Designing a minibinder for small ribosomal subunit protein bS6

Target, bS6 from Candidatus Schekmanbacteria: MKPYEILYIVRPDIDENTIEEKILTKVNQVVEKHNGEILKTEKWGLRKLAYNIKKHEDGYYILYQIKGNPALVTELERNFKINESILRFMTISLKEKDLKKNIAVVELPKEDEI

Starting binder, the first reference: MSEEIKRIIEELKRSAEIIVKLLAERGIEVGKLYHRDPEHSGIFGKGDVRVLLRRAEGDEELERHVLRHLKLLRKLKRAMSR

Predicted starting complex, target first:
């Protein structure tokens, strides 16, 4: 069992009730199927995209931290890829020490600061 | 797609490859980096940058490359807005 962090972006026209009932429930089912554990769920909410994805200027961001095996992560990635409500996702593996840090809302530097 | 946009996208892909290497050296393995528009797969987005900056805390080399990637993302947005 390894810790993973998964960030994904939902289309902005999907309401929060649908996110809870369809997307998060499916994630929970896959995690349970593989005897994994959800360590943390962070809903970052609607945020501006770096650039438009399928005409959308915003997206609803959700961060999971999970413990699981690689098969769990592979199945989650497959479910996200076939779900048209998911615009983007990124998965990373972590070490246990990395679980101490949180990114709920990180201020990006302004364009003129970098 | 304009030649400028294609060039920036290629720079972003190369930037992402460097960041993936730096992460791997630090024991962080990147899995899928997926985008609904396939030409943009393999590129970190702004939300990904927020995650990566947290992982780069106290790591000047990683932080520098992640911030360069953010600058490229902003360049892409400007080019796509023209």

All structures and outcomes here are computed predictions, and none has been checked by experiment.

1. What happens with the binder edits G to Y at position 45, which grazes target R88, and L to R at position 76, which rests against target Y51? Predicted affinity decreases sharply, and the mutant cannot be placed reliably. Crowding at 45 or lost hydrophobic packing at 76 could be responsible.

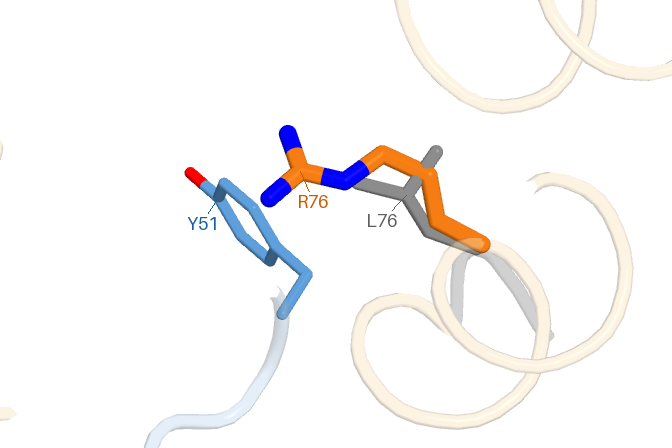
L to R at position 76 near target Y51, overlaid on the reference pose, with the old side chain gray, the new one orange and the target blue. Here and below, any dashes link polar atoms that lie close in one sampled model; a bond that most other predictions lack is treated as absent in the text.

2. Binder V30 touches target I92 and binder F44 touches target M90, while G45 and K71 brush target R88 and I114 respectively. What follows from V to Q at position 30, F to E at 44, G to V at 45 and K to L at 71? The set is predicted to be very harmful, leaving no dependable binding geometry. Polar groups may suit those hydrophobic neighbours poorly, though G45 is also replaced again.

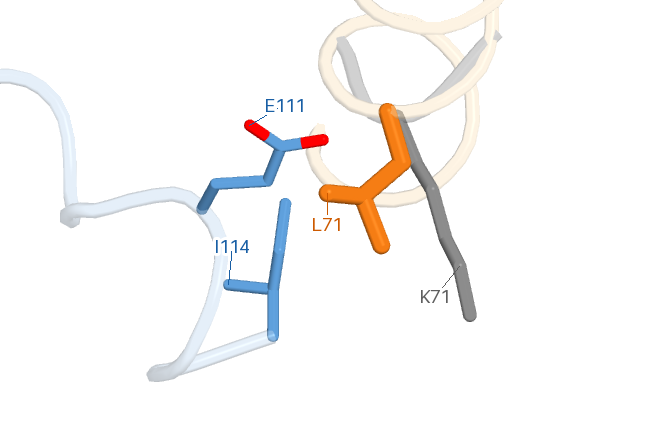
K to L at position 71, overlaid on the reference pose near target E111 and I114.

3. Binder L53 grazes target L108, R54 meets target I103, R55 pairs with target E5, and L67 touches target P109 and I114. How does a mutant fare with L to F at position 53, R to W at 54, R to K at 55 and L to H at 67? It is predicted to be harmless, and the reference stays. F53 reaches target P109, W54 adds target K101 and V106, and K55 keeps the salt bridge. Contacts lost at binder positions 51 and 67 may offset these gains.

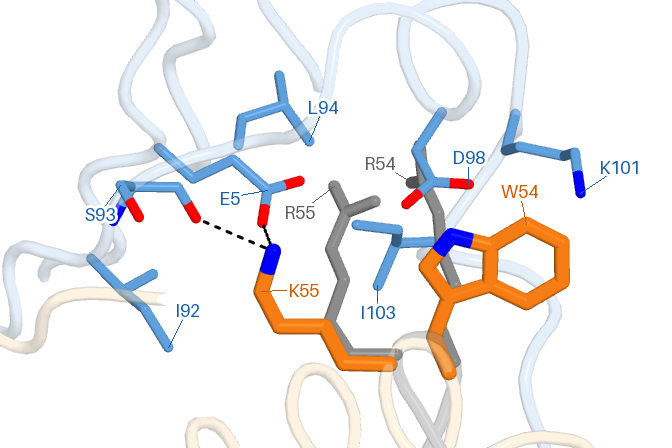
R to W at position 54 and R to K at 55, with target E5, K101 and I103.

4. What about F to Y at position 44, against target M90, with R to N at 50, against target W44 and L108? Predicted affinity decreases. Both new residues keep those partners, and N50 removes a like-charge encounter with target R47, so the local contacts do not explain the result.

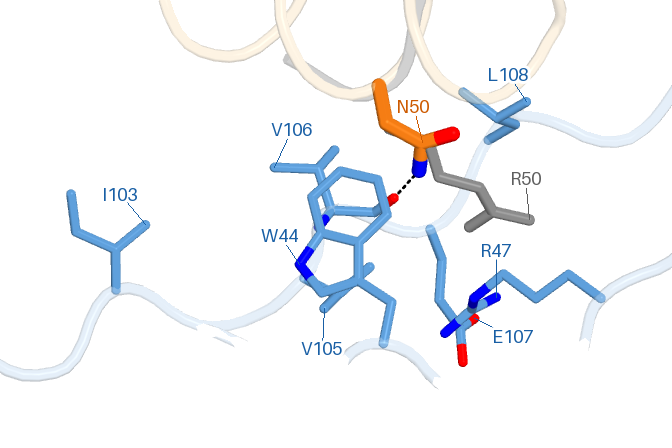
R to N at position 50, with target W44, R47 and L108.

5. Binder F44 contacts target M90, G47 skims target L7, W44 and Y61, D48 pairs with target R88, and R54 meets target I103. What comes of F to L at position 44, G to F at 47, D to Q at 48 and R to H at 54? The combination is predicted to be harmful. F47 now lies against target R47 and Y61, and H54 reaches target N102. However, L44 makes only faint contact and Q48 trades a salt bridge for a hydrogen bond, which may cost more.

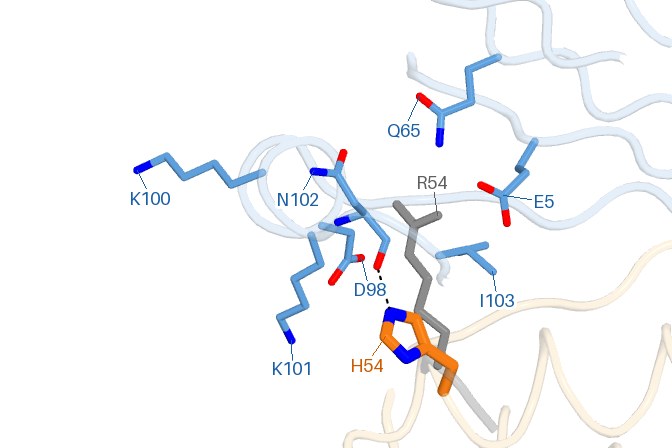
R to H at position 54, with target N102 and I103.

6. Does anything shift with K to F at position 46, beside target A50 and L108, and R to Q at 54, beside target I103? Predicted affinity holds about level, so neither edit is kept. F46 adds target L49 and Q54 adds target K101, perhaps balanced by binder V51 leaving target L7 and W44.

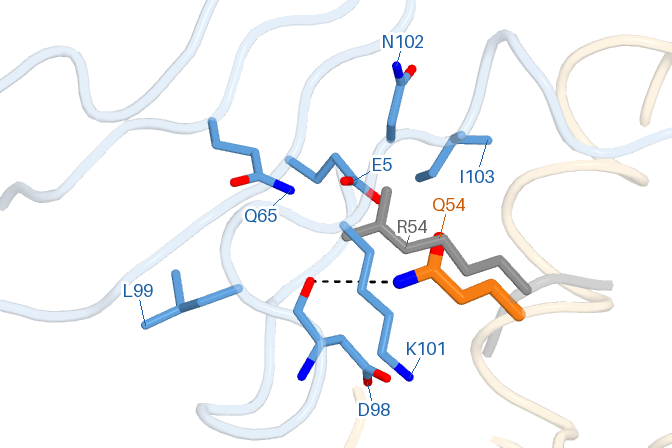
R to Q at position 54, with target K101 and I103.

7. Binder H35 touches target Y51, I53 and R88, and R36 hydrogen-bonds to the target backbone at F80, K81, N83 and I86. Binder F44 and D48 meet target M90 and R88 respectively. What is the effect of H to A at position 35, R to E at 36, F to E at 44 and D to F at 48? Predicted affinity decreases greatly. E44 takes over the salt bridge to target R88 and F48 finds hydrophobic partners, but A35 and E36 hold no lasting contacts. Binder K32 also loses its bonds to target T91, suggesting that the binder's strand loosens.

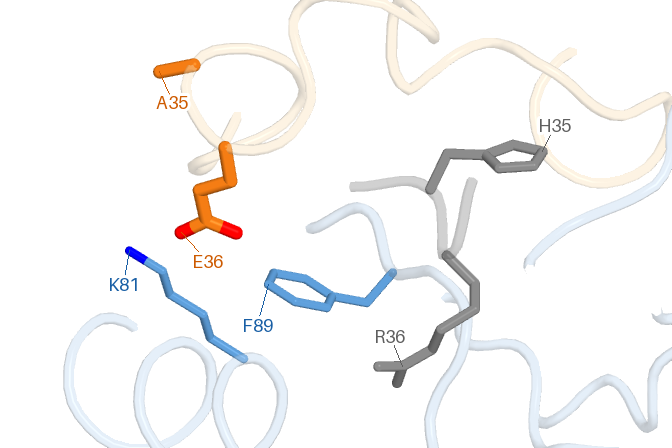
R to E at position 36 and H to A at 35 near target K81 and F89, with the reference overlaid on the mutant's pose.

8. How does the binder take V to K at position 51, among target L7, W44 and M90, with E to W at 57, which skims target K101? The pair is predicted to be very harmful, and the placement becomes uncertain. Burying a charge in a hydrophobic patch is a likely cause, although that edit is not isolated.

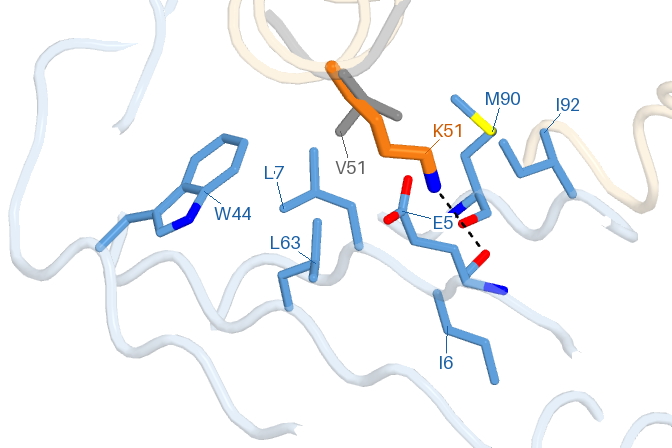
V to K at position 51, with target L7, W44 and M90.

9. Binder K32 contacts target E77, F89 and T91, L53 grazes target L108, R74 meets target P109 and E111, and K77 touches target A50. What results from K to S at position 32, L to F at 53, R to W at 74 and K to F at 77? The edits are predicted to be harmless but are not retained. S32 preserves the strand pairing, F53 and W74 broaden contact around target P109, and F77 disengages. Position 32 may contribute mainly through its backbone.

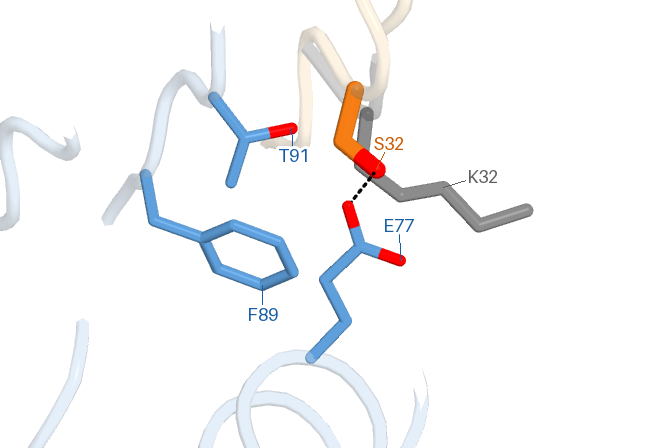
K to S at position 32, with target E77, F89 and T91.

10. What if the edits are V to F at position 49, just reaching target L108, and M to W at 80, against target Y51? Predicted affinity is essentially unchanged, and the reference stands. F49 still makes only glancing contact and W80 has no stable partner, suggesting that both helical sites are peripheral.

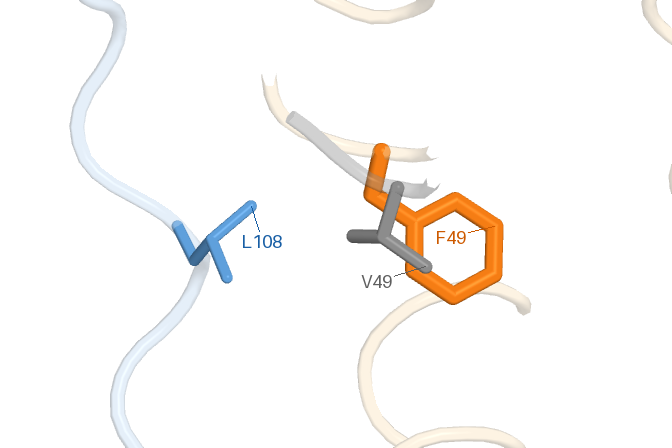
V to F at position 49, with target L108.

11. Binder R55 forms a salt bridge with target E5, and R74 bonds to the backbone of target P109. What do R to N at position 55 and R to H at 74 do? They are predicted to be harmless, without displacing the reference. N55 only skims the target and H74 keeps just target E111, so neither arginine appears essential.

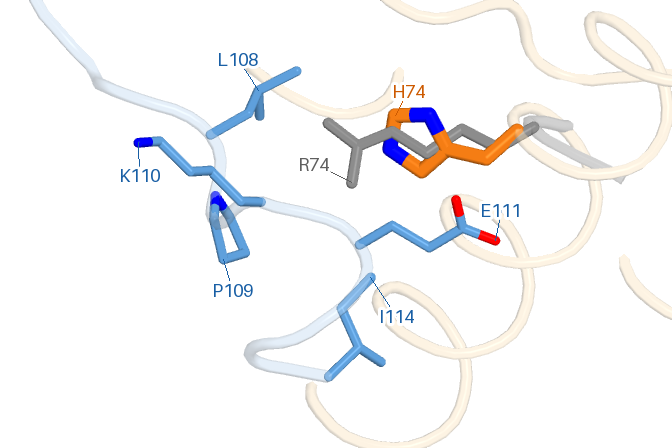
R to H at position 74, with target P109 and E111.

12. Binder G31 pairs its backbone with target T91, while R55 contacts target E5, L94 and D98. What follows from G to V at position 31 and R to Y at 55? Predicted affinity increases, and this mutant becomes the reference. V31 keeps the pairing and nestles against target Y4 and T91. Y55 hydrogen-bonds to target E5 and covers target I92 and L94. Valine's preference for strands and tyrosine's mix of ring and hydroxyl could both contribute.

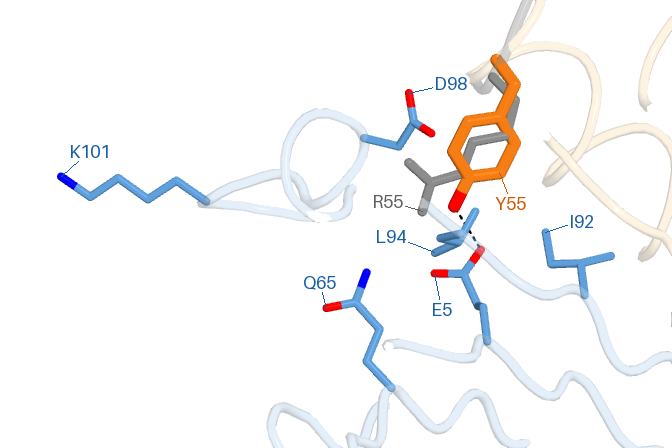
R to Y at position 55, with target E5, I92 and L94.

13. How does this reference respond to L to M at position 33, against target M90, and I to F at 43, whose backbone bonds to target R88? Predicted affinity barely moves, and both edits are dropped. F43 keeps its bond and adds target Y51, possibly offsetting the lighter contact made by M33.

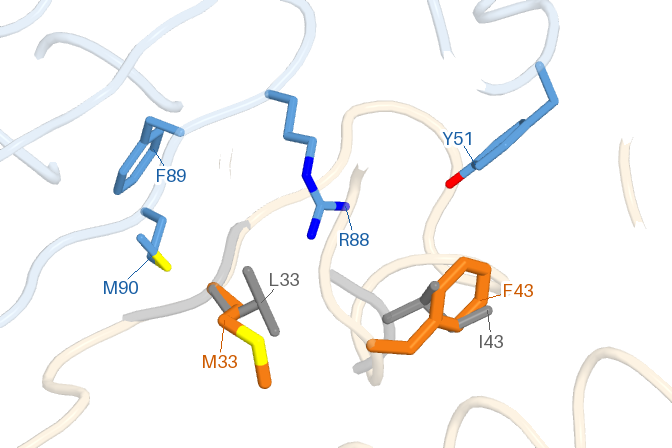
I to F at position 43 and L to M at 33, with target Y51, R88 and M90.

14. Binder R36 bonds to the target backbone at F80, K81, N83 and I86, and R74 does so at target P109. What happens with R to E at position 36 and R to Y at 74? This mutant is predicted to be harmful. Y74 keeps its bond, but E36 loses those side-chain bonds, and binder D37 loses its salt bridge with target K54. Since position 74 tolerates other edits, 36 is the likelier cause: glutamate cannot donate hydrogen bonds to backbone carbonyls.

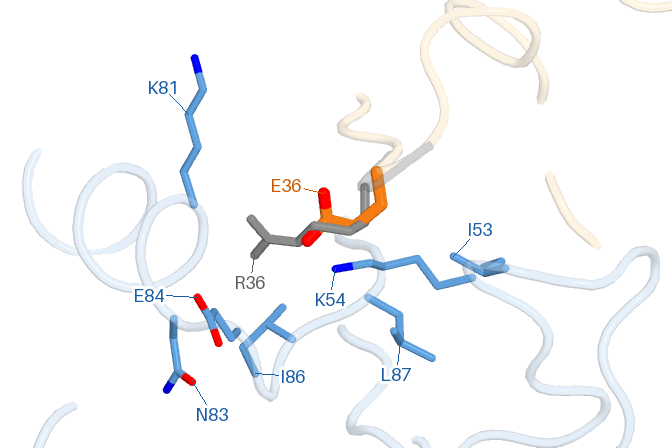
R to E at position 36, with target K54, K81, N83 and I86.

15. Binder E29 and Y34 pair with the backbones of target S93 and F89, while binder L33 and F44 touch target M90. What comes of E to D at position 29, L to I at 33, Y to L at 34 and F to P at 44? Predicted affinity decreases steeply, with no trustworthy arrangement of the complex. Removing aromatic packing or forcing proline into the loop might explain it.

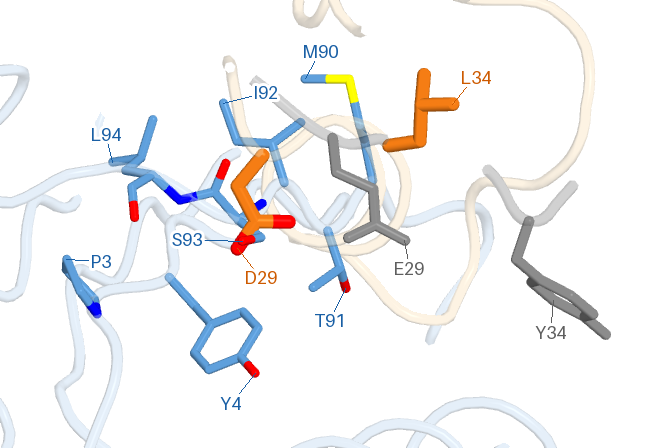
E to D at position 29 and Y to L at 34, overlaid on the reference pose near target M90, T91 and S93.

16. Binder H40 touches target Y51, K46 touches target A50 and L108, R54 now bonds to target E5 and A104, and R68 has no regular partner. What is the effect of H to Y at position 40, K to Y at 46, R to A at 54 and R to Y at 68? The set is predicted to be helpful and is carried forward. Y40 stays on target Y51, Y46 adds target L49, A54 makes only light contact, and Y68 remains unengaged. Binder Y55 gains target L99 and K100, perhaps using room left by alanine, but no single edit can be credited.

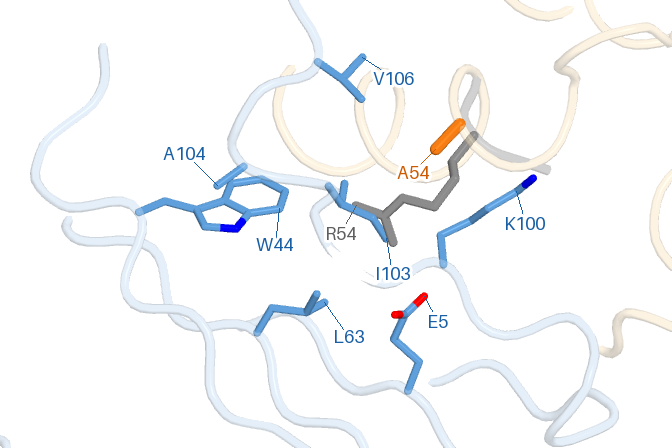
R to A at position 54, with target E5, K100 and I103.

The best design overall is mutant 16, which also carries the edits of mutant 12: MSEEIKRIIEELKRSAEIIVKLLAERGIEVVKLYHRDPEYSGIFGYGDVRVLLAYAEGDEELERHVLYHLKLLRKLKRAMSR

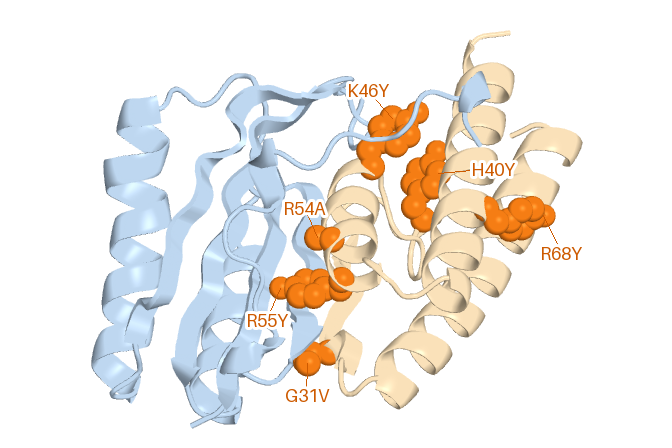
The final complex, with the target pale blue, the binder pale orange and side chains that differ from the start as orange spheres.

The predictions favor a binder strand, spanning positions 29 to 35, that pairs with target F89, T91 and S93. The best design has valine at 31 and tyrosine at 34, followed by an arginine at 36 that donates hydrogen bonds to the target backbone. They also favor hydrophobic F44 and V51 around target M90, with acidic D48 facing target R88. Tyrosine at 55 accompanies one gain, and tyrosines at 40 and 46 with a small residue at 54 accompany the other, always as parts of combined edits.

Binder positions 32, 49, 53, 74 and 80 appear tolerant, and added bulk at the helical ones brings no clear predicted benefit. The predictions argue against an acid at 36, a charge at 51, and replacing F44, G45 or D48, although each of these appears only alongside other edits.